Editing a minibinder against a retrotransposon gag domain protein

The target is a retrotransposon gag domain-containing protein from Paspalum notatum var. saurae.

Target sequence: MKMKKKEFLSLKQGSMSVTEYRDKFLQLARYATAEVAEDWEKQEYFLEGLNDELQYYFHQLVDRALFTERKCQDIEERKRKG

Starting binder sequence: PSEEDELIIRRMKASVRIMKENGVSDDDIEVLVEFALPVVYPGYPEDPKDHERRERLKEEILEALQ

Co-folded model of the target and the binder:
Amino acid sequence: MKMKKKEFLSLKQGSMSVTEYRDKFLQLARYATAEVAEDWEKQEYFLEGLNDELQYYFHQLVDRALFTERKCQDIEERKRKG
Amino acid sequence: PSEEDELIIRRMKASVRIMKENGVSDDDIEVLVEFALPVVYPGYPEDPKDHERRERLKEEILEALQ
């Protein structure tokens, strides 16, 4: 239990494919339920471990999809008050 | 389907096309989209329509990858 949570918290994509990384991330996430209790927490941990190029594409993917509807929310605001 | 949903799908398809052109694999794109769905449609489980919207968006993107 404790070793698997430490493994989760240090998990990085590294040389893995993103599918290998996702599978391992999801496998280990069950041992860190307090840290990833909500979907947005899980996504933040997943994103933090992605290689930089894929992090860039993920942000582009989301930002472009929601850009016009989220303009007044401003991307610099990190609050969850929606 | 709403006009906003169609616009979201269209925008995401455009982003996917750019990723493919830059050499991102279809498998990588699929995973990125999978993790983006709750950000784009954050209302599940409180709003069951967001589950349907996520599934439709995922379907449309998977078809575009074909």

All structures and binding effects described here are computed predictions, and none has been measured.

The first design makes four edits to the starting binder, our initial reference: Met12Ile, Val24Ala, Asp28Leu and Glu34Thr. The old residues touch target Leu61, Tyr57, Val18 and Arg22, respectively. The binding prediction is a loss, so the reference stays. Leu28 adds contacts with target Leu54 and Tyr57, but Thr34 gives up a salt bridge to Arg22. That may be the cost, though the edits cannot be separated.

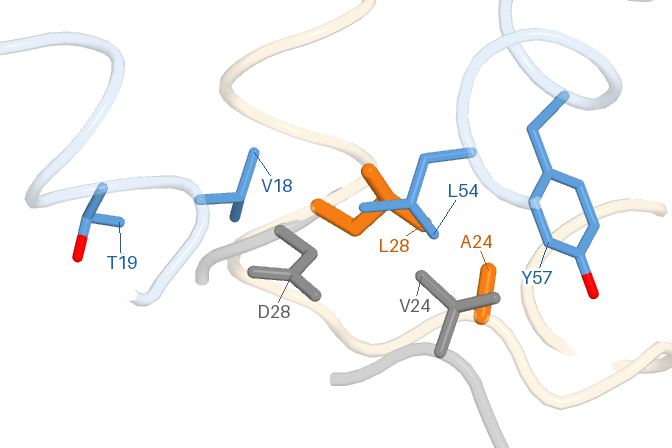
Asp28Leu and Val24Ala near target Val18, Leu54 and Tyr57, with old side chains gray, new ones orange and target residues blue. The close-ups each come from a single predicted structure, whose polar contacts are dashed; the description keeps to bonds found in a majority of the models.

Next come Ile8Trp and Asn22Met in the binder's first helix. Ile8 rests on target Ala65, and Asn22 hydrogen-bonds to Tyr57. The model expects greatly diminished binding, and both are dropped. Trp8 finds no stable partner, Met22 touches Tyr57 without the bond, and the binder shifts position. The tryptophan may be too bulky here.

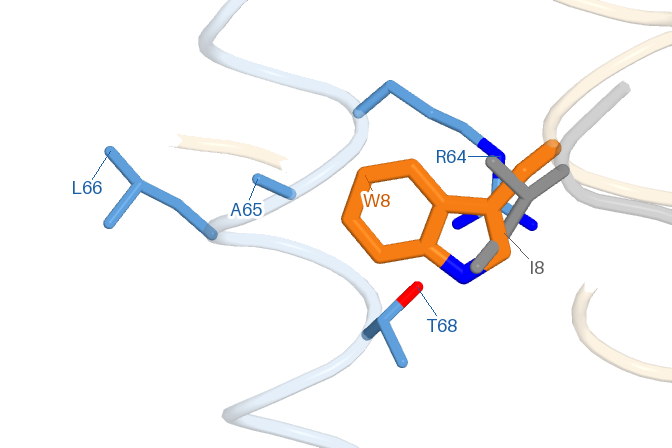
Ile8Trp beside target Arg64, Ala65 and Thr68.

Phe35Glu, in the second helix, replaces a ring lying against target Arg22, Phe25 and Phe46. The predicted consequence is a gain, making this the reference. Glu35 lies along target Phe46 and Phe58, and its backbone hydrogen-bonds to Gln43. Glutamate probably suits this mixed surface because it combines a nonpolar stem with a polar tip.

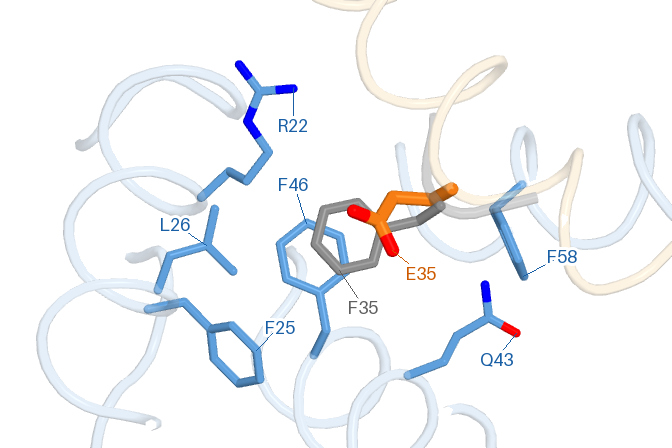
Phe35Glu among target Arg22, Gln43, Phe46 and Phe58.

Arg11Asn, Val24Ile, Val33Leu and Glu35Arg are tried together. Arg11 touches target Arg64, Ala65 and Phe67, Val24 meets Tyr57, Val33 grazes Leu61, and Glu35 contacts Gln43, Phe46 and Phe58. The computed call is a loss, and none is kept. Arg35 retains those partners, while Asn11 trades its own for a hydrogen bond to target Thr68. A positive charge near target Arg22 might contribute, but no edit is isolated.

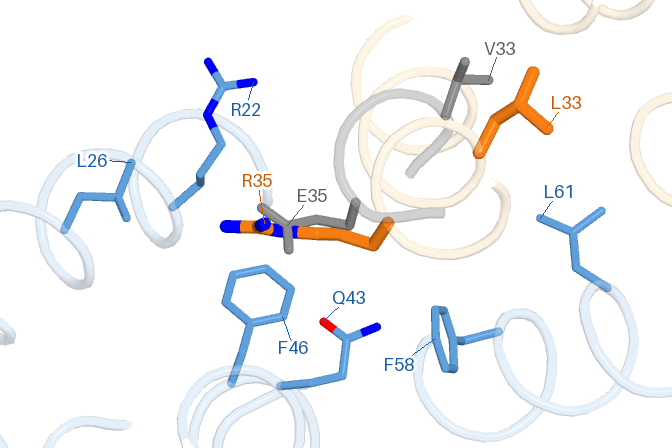
Glu35Arg and Val33Leu with target Arg22, Phe46, Phe58 and Leu61.

Arg11Glu alone reverses the charge of a residue that lies against target Arg64 and bonds to the backbone of Ala65. Expected binding is about the same, so the reference holds. Glu11 forms a salt bridge with Arg64, which perhaps only repays the contacts arginine gave up.

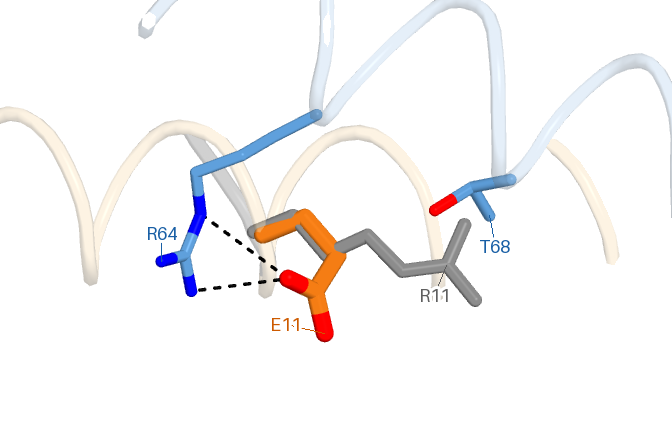
Arg11Glu near target Arg64 and Thr68, with the old binder overlaid on the new pose.

Arg11Glu is then combined with Pro1Ser, Glu4Thr and Ala14Val, at three positions that have no lasting contact with the target. The modelled effect is a gain, and all four enter the reference. Thr4 reaches target Cys72, while binder Glu11, Val14 and Ser15 gather around target Arg64 through a salt bridge, packing and a hydrogen bond. Since Arg11Glu alone was neutral, the gain seems to need at least one companion.

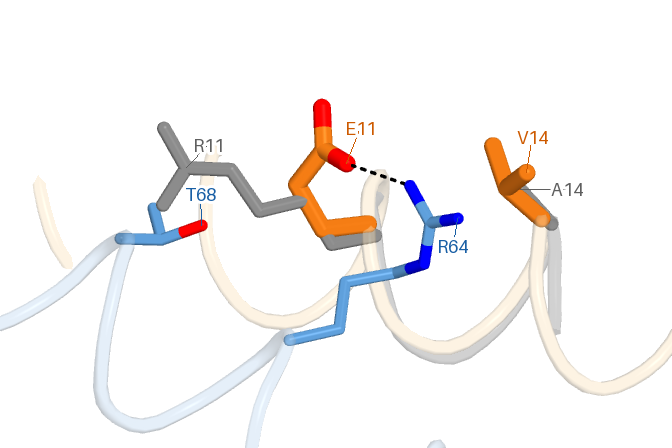
Arg11Glu and Ala14Val near target Arg64 and Thr68, with the old binder overlaid on the new pose.

Ser15Thr adds a methyl group to a residue that touches target Leu61 and bonds to Arg64. The prediction is essentially no change, and serine stays. Thr15 loses the Arg64 bond, but binder Asn22 regains its bond to target Tyr57, possibly compensating.

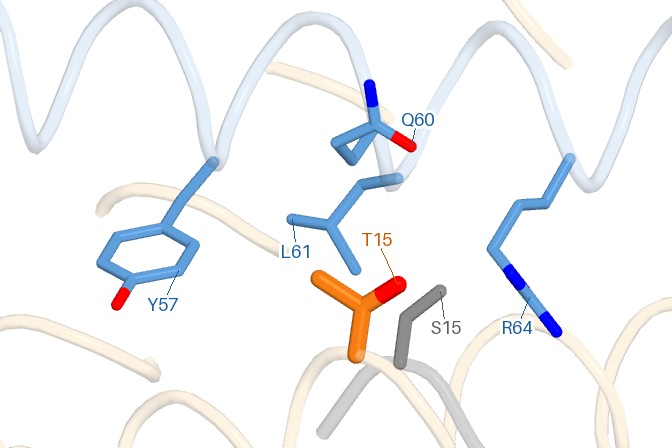
Ser15Thr beside target Leu61 and Arg64.

Ser15Leu changes the same serine, alongside Asp28Leu, whose aspartate lies against target Val18 and Leu54. The model expects much weaker binding, and the pair is discarded. The binder cannot be placed reliably, so there are no contacts to interpret. Leucine may crowd position 15, although Asp28Leu also featured in an earlier loss.

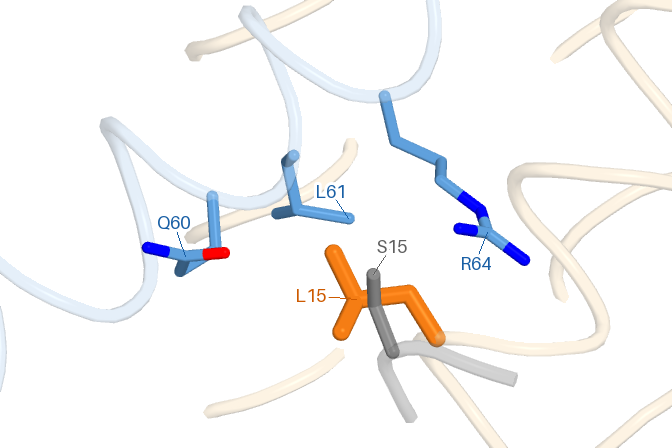
Ser15Leu with target Gln60, Leu61 and Arg64.

Met12Trp and Glu35Lys alter both helices. Met12 touches target Leu61 and Ala65, and Glu35 now bonds to target Gln43 through both side chain and backbone. The pair makes little predicted difference and is not kept. Trp12 bonds to the backbone of Leu61. Lys35 loses the side-chain bond but still lies on target Phe46 and Phe58, suggesting that its stem can stand in for glutamate's, unless the two edits offset each other.

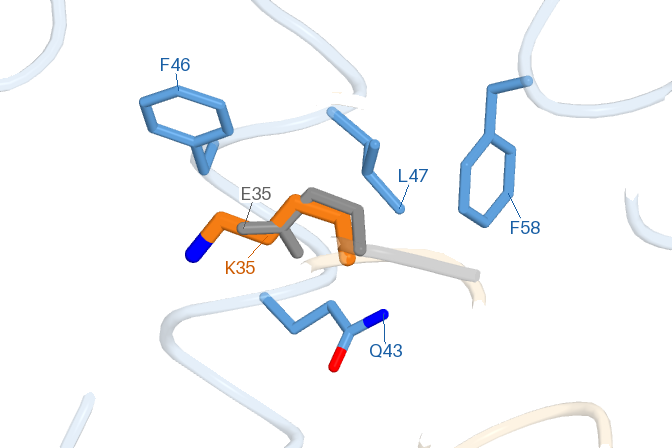
Glu35Lys among target Gln43, Phe46 and Phe58.

Met12Ile by itself puts a branched side chain where methionine meets target Leu61 and Ala65. The computed call is no real change, and methionine remains. Ile12 keeps both partners, so this position appears to accept several hydrophobic shapes.

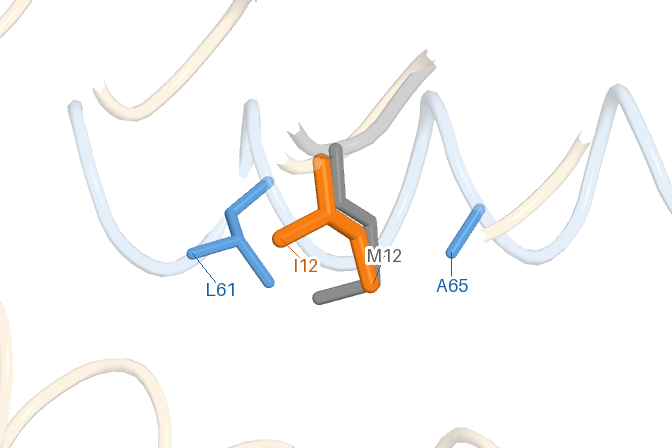
Met12Ile against target Leu61 and Ala65.

Glu11Thr shortens a residue that forms a salt bridge with target Arg64 and touches Thr68. Binding is expected to be largely unaltered, leaving the reference in place. Thr11 rests on Arg64 and hydrogen-bonds to Thr68, plausibly exchanging one polar interaction for another.

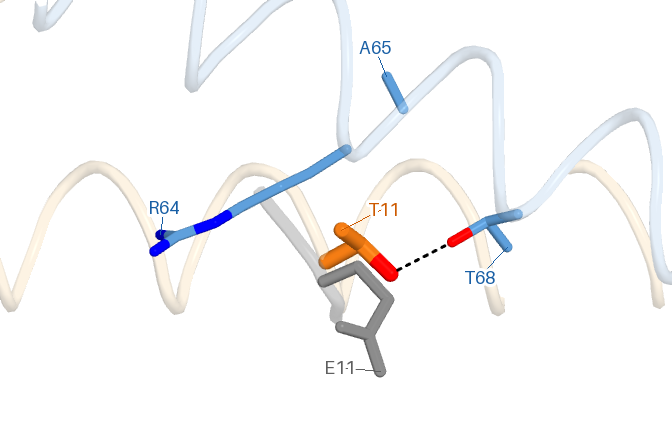
Glu11Thr near target Arg64 and Thr68.

Val14Glu introduces an acid where valine leans on target Arg64. The predicted result is a gain, and Glu14 joins the reference. It only grazes Arg64, while binder Asn22 recovers its bond to target Tyr57. Direct contacts explain little here, but longer-range attraction to the arginine may help.

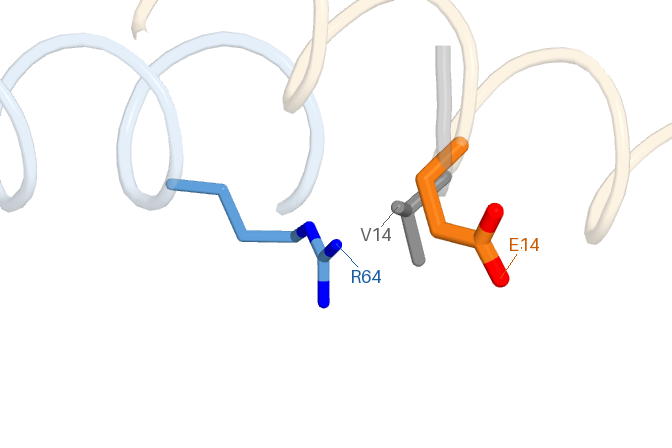
Val14Glu beside target Arg64.

Ser15Thr returns with Val39Thr. Ser15 contacts target Leu61 and Arg64, and Val39 lightly brushes Gln43, Phe58 and Val62. The binding prediction is about level, and neither is adopted. Thr15 again lacks the Arg64 bond. Thr39 bonds to Gln43 as binder Glu35 loses its side-chain bond there, which looks like a swap with no net benefit.

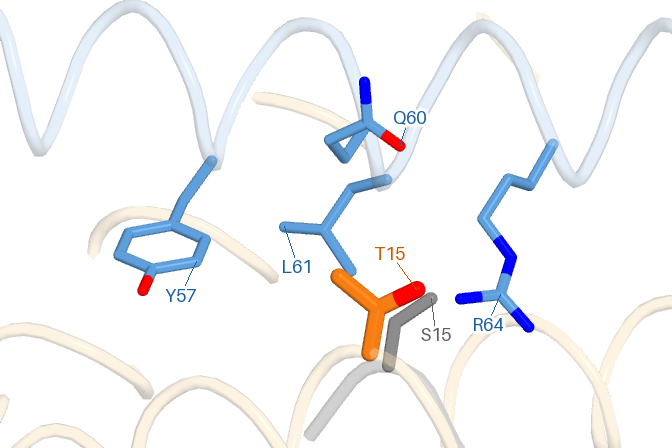
Ser15Thr with target Gln60, Leu61 and Arg64.

Leu7Ile, Glu11Tyr, Asp27Ser and Glu35Met form the next design. Leu7 grazes target Thr68 and Cys72, Asp27 grazes Thr19, and the two glutamates pair with Arg64 and Gln43. The model expects sharply diminished binding, and all are dropped. Tyr11 loses the salt bridge, and Met35 gains nonpolar contacts but forfeits both bonds to Gln43. Removing several polar anchors at once is a likely cause.

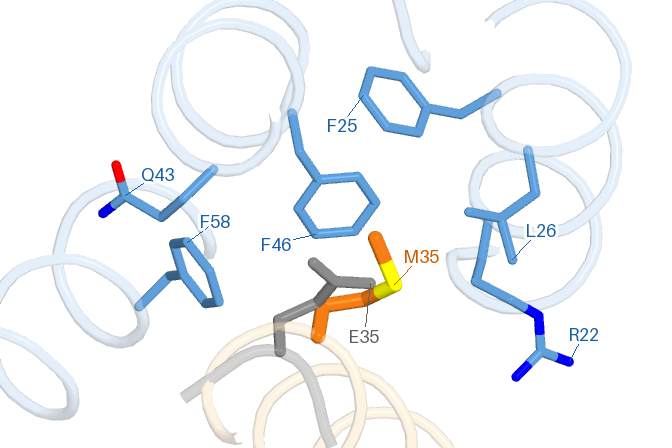
Glu35Met among target Arg22, Phe25, Gln43 and Phe46.

Ile8Phe enlarges a side chain nestled against target Ala65, Thr68 and Glu69. The modelled consequence is a loss, so isoleucine stays. Phe8 no longer reaches Glu69, and binder Met12 and Ser15 leave target Leu61. Together with the earlier tryptophan, this suggests that a ring here disturbs the seating of the first helix.

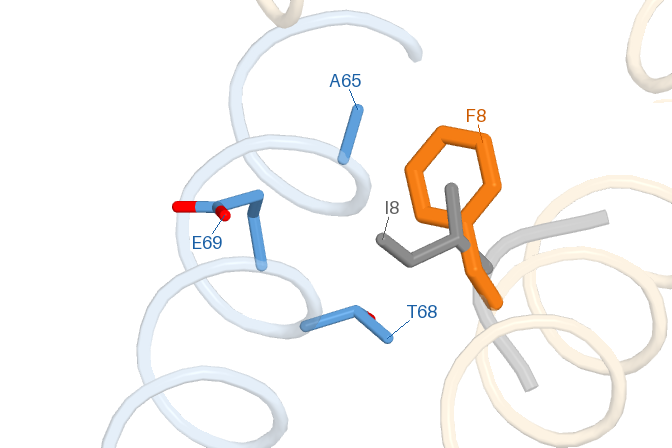
Ile8Phe against target Ala65, Thr68 and Glu69.

Val24Leu is paired with Pro38Lys. Val24, in the loop between the helices, touches target Tyr57, while Pro38 has no regular partner. The computed call is a gain, and both pass into the reference. Leu24 spans target Leu54 and Tyr57, and Lys38 just reaches Gln43. Fuller hydrophobic coverage could be responsible, as could removing a proline from a helix.

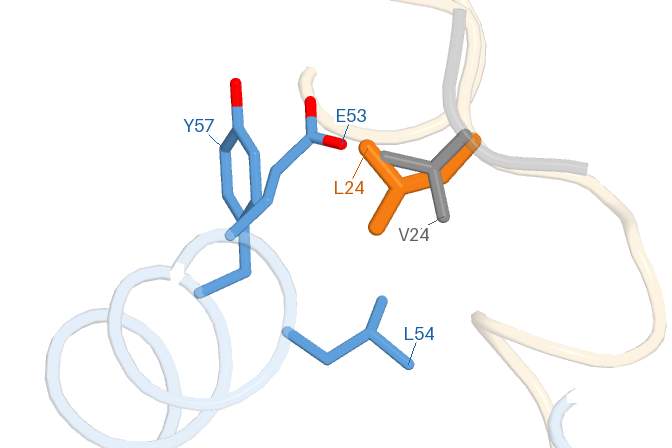
Val24Leu near target Glu53, Leu54 and Tyr57.

Asp28Lys reverses a charge next to target Leu54. Expected binding is much the same, and aspartate is retained. Lys28 touches target Val18 as well as Leu54, but binder Leu24 loses its hold on Leu54, so the changes may cancel.

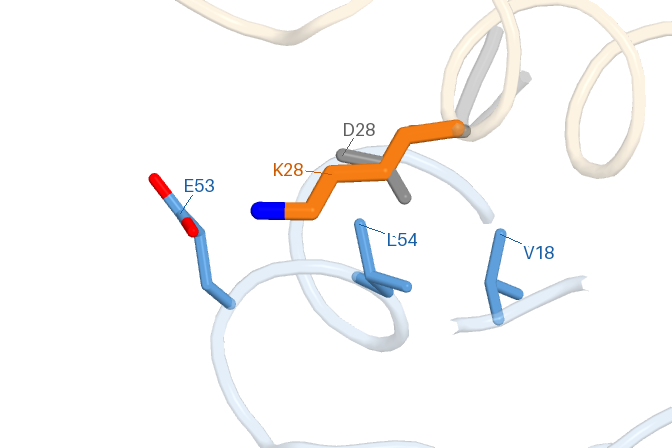
Asp28Lys with target Val18, Glu53 and Leu54.

Leu24Val and Glu35Leu are made together. Leu24 covers target Leu54 and Tyr57, while Glu35 bonds to Gln43 and lies on Phe46, Leu47 and Phe58. The predicted effect is a loss, and the reference stands. Val24 falls short of Leu54, and Leu35 keeps only the backbone bond of the two to Gln43. Either change could account for the result.

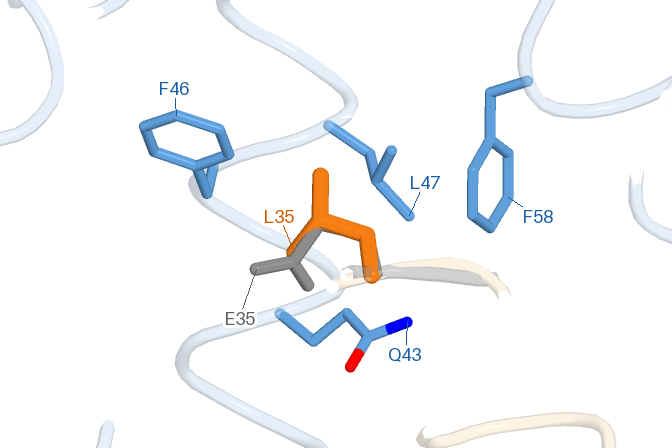
Glu35Leu among target Gln43, Phe46, Leu47 and Phe58.

Leu32Trp enlarges a second-helix residue set among target Leu54, Tyr57 and Phe58. The model expects far weaker binding, and leucine is kept. Trp32 holds those partners and bonds to the backbone of Leu54, but the binder moves, and its Ser1 and Thr4 lose their bonds to target Glu76. The large ring probably levers that distant end away.

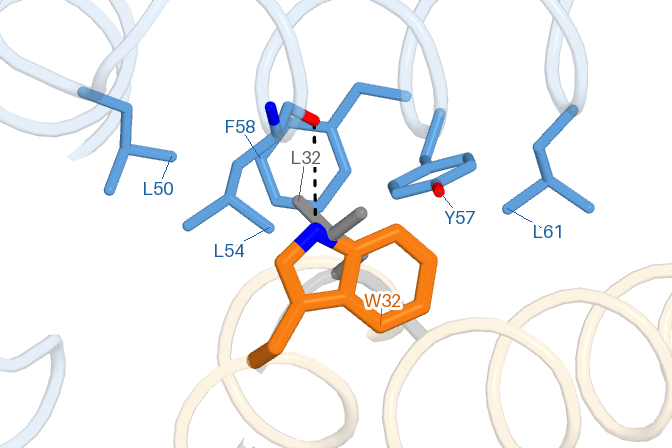
Leu32Trp among target Leu54, Tyr57 and Phe58.

The best design overall carries Pro1Ser, Glu4Thr, Arg11Glu, Ala14Glu, Val24Leu, Phe35Glu and Pro38Lys. It is predicted to bind far better than the starting binder, with a confidently modelled interface.

Final binder sequence: SSETDELIIREMKESVRIMKENGLSDDDIEVLVEEALKVVYPGYPEDPKDHERRERLKEEILEALQ

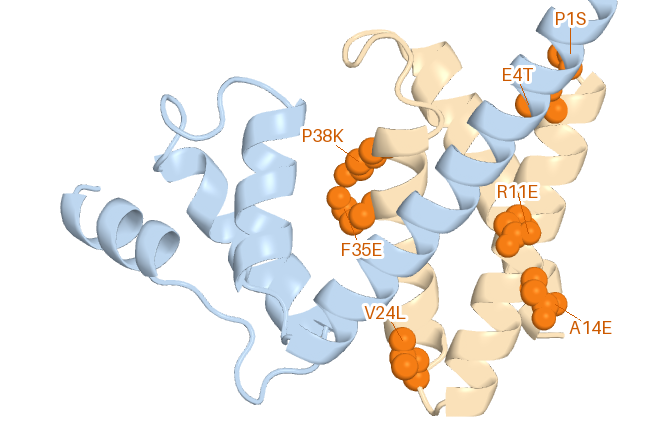
The whole final complex, with the target pale blue, the binder pale orange and side chains that differ from the start as orange spheres.

The predictions favor a binder that covers the target's Leu54, Tyr57, Phe58 and Leu61 with medium-sized hydrophobic side chains: leucine at binder positions 24 and 32, and methionine or isoleucine at 12. Isoleucine at 8 suits the surface around target Thr68. Around this core they favor polar partners, with glutamates at 11 and 14 and a small hydroxyl residue at 15 facing target Arg64, although threonine also serves at 11. At 35 they favor glutamate, whose stem lies on target Phe46 and Phe58 while its tip reaches Gln43. The best design also keeps binder Asn22 on target Tyr57, Glu34 on target Arg22, and Ser1 and Thr4 on target Glu76.

The predictions disfavor aromatic rings at binder positions 8 and 32. With less certainty, since most such edits came in groups, they also disfavor leucine at 15 or 28 and nonpolar residues at 35. An added local contact is not enough to expect stronger binding, especially when it displaces contacts elsewhere along the helices.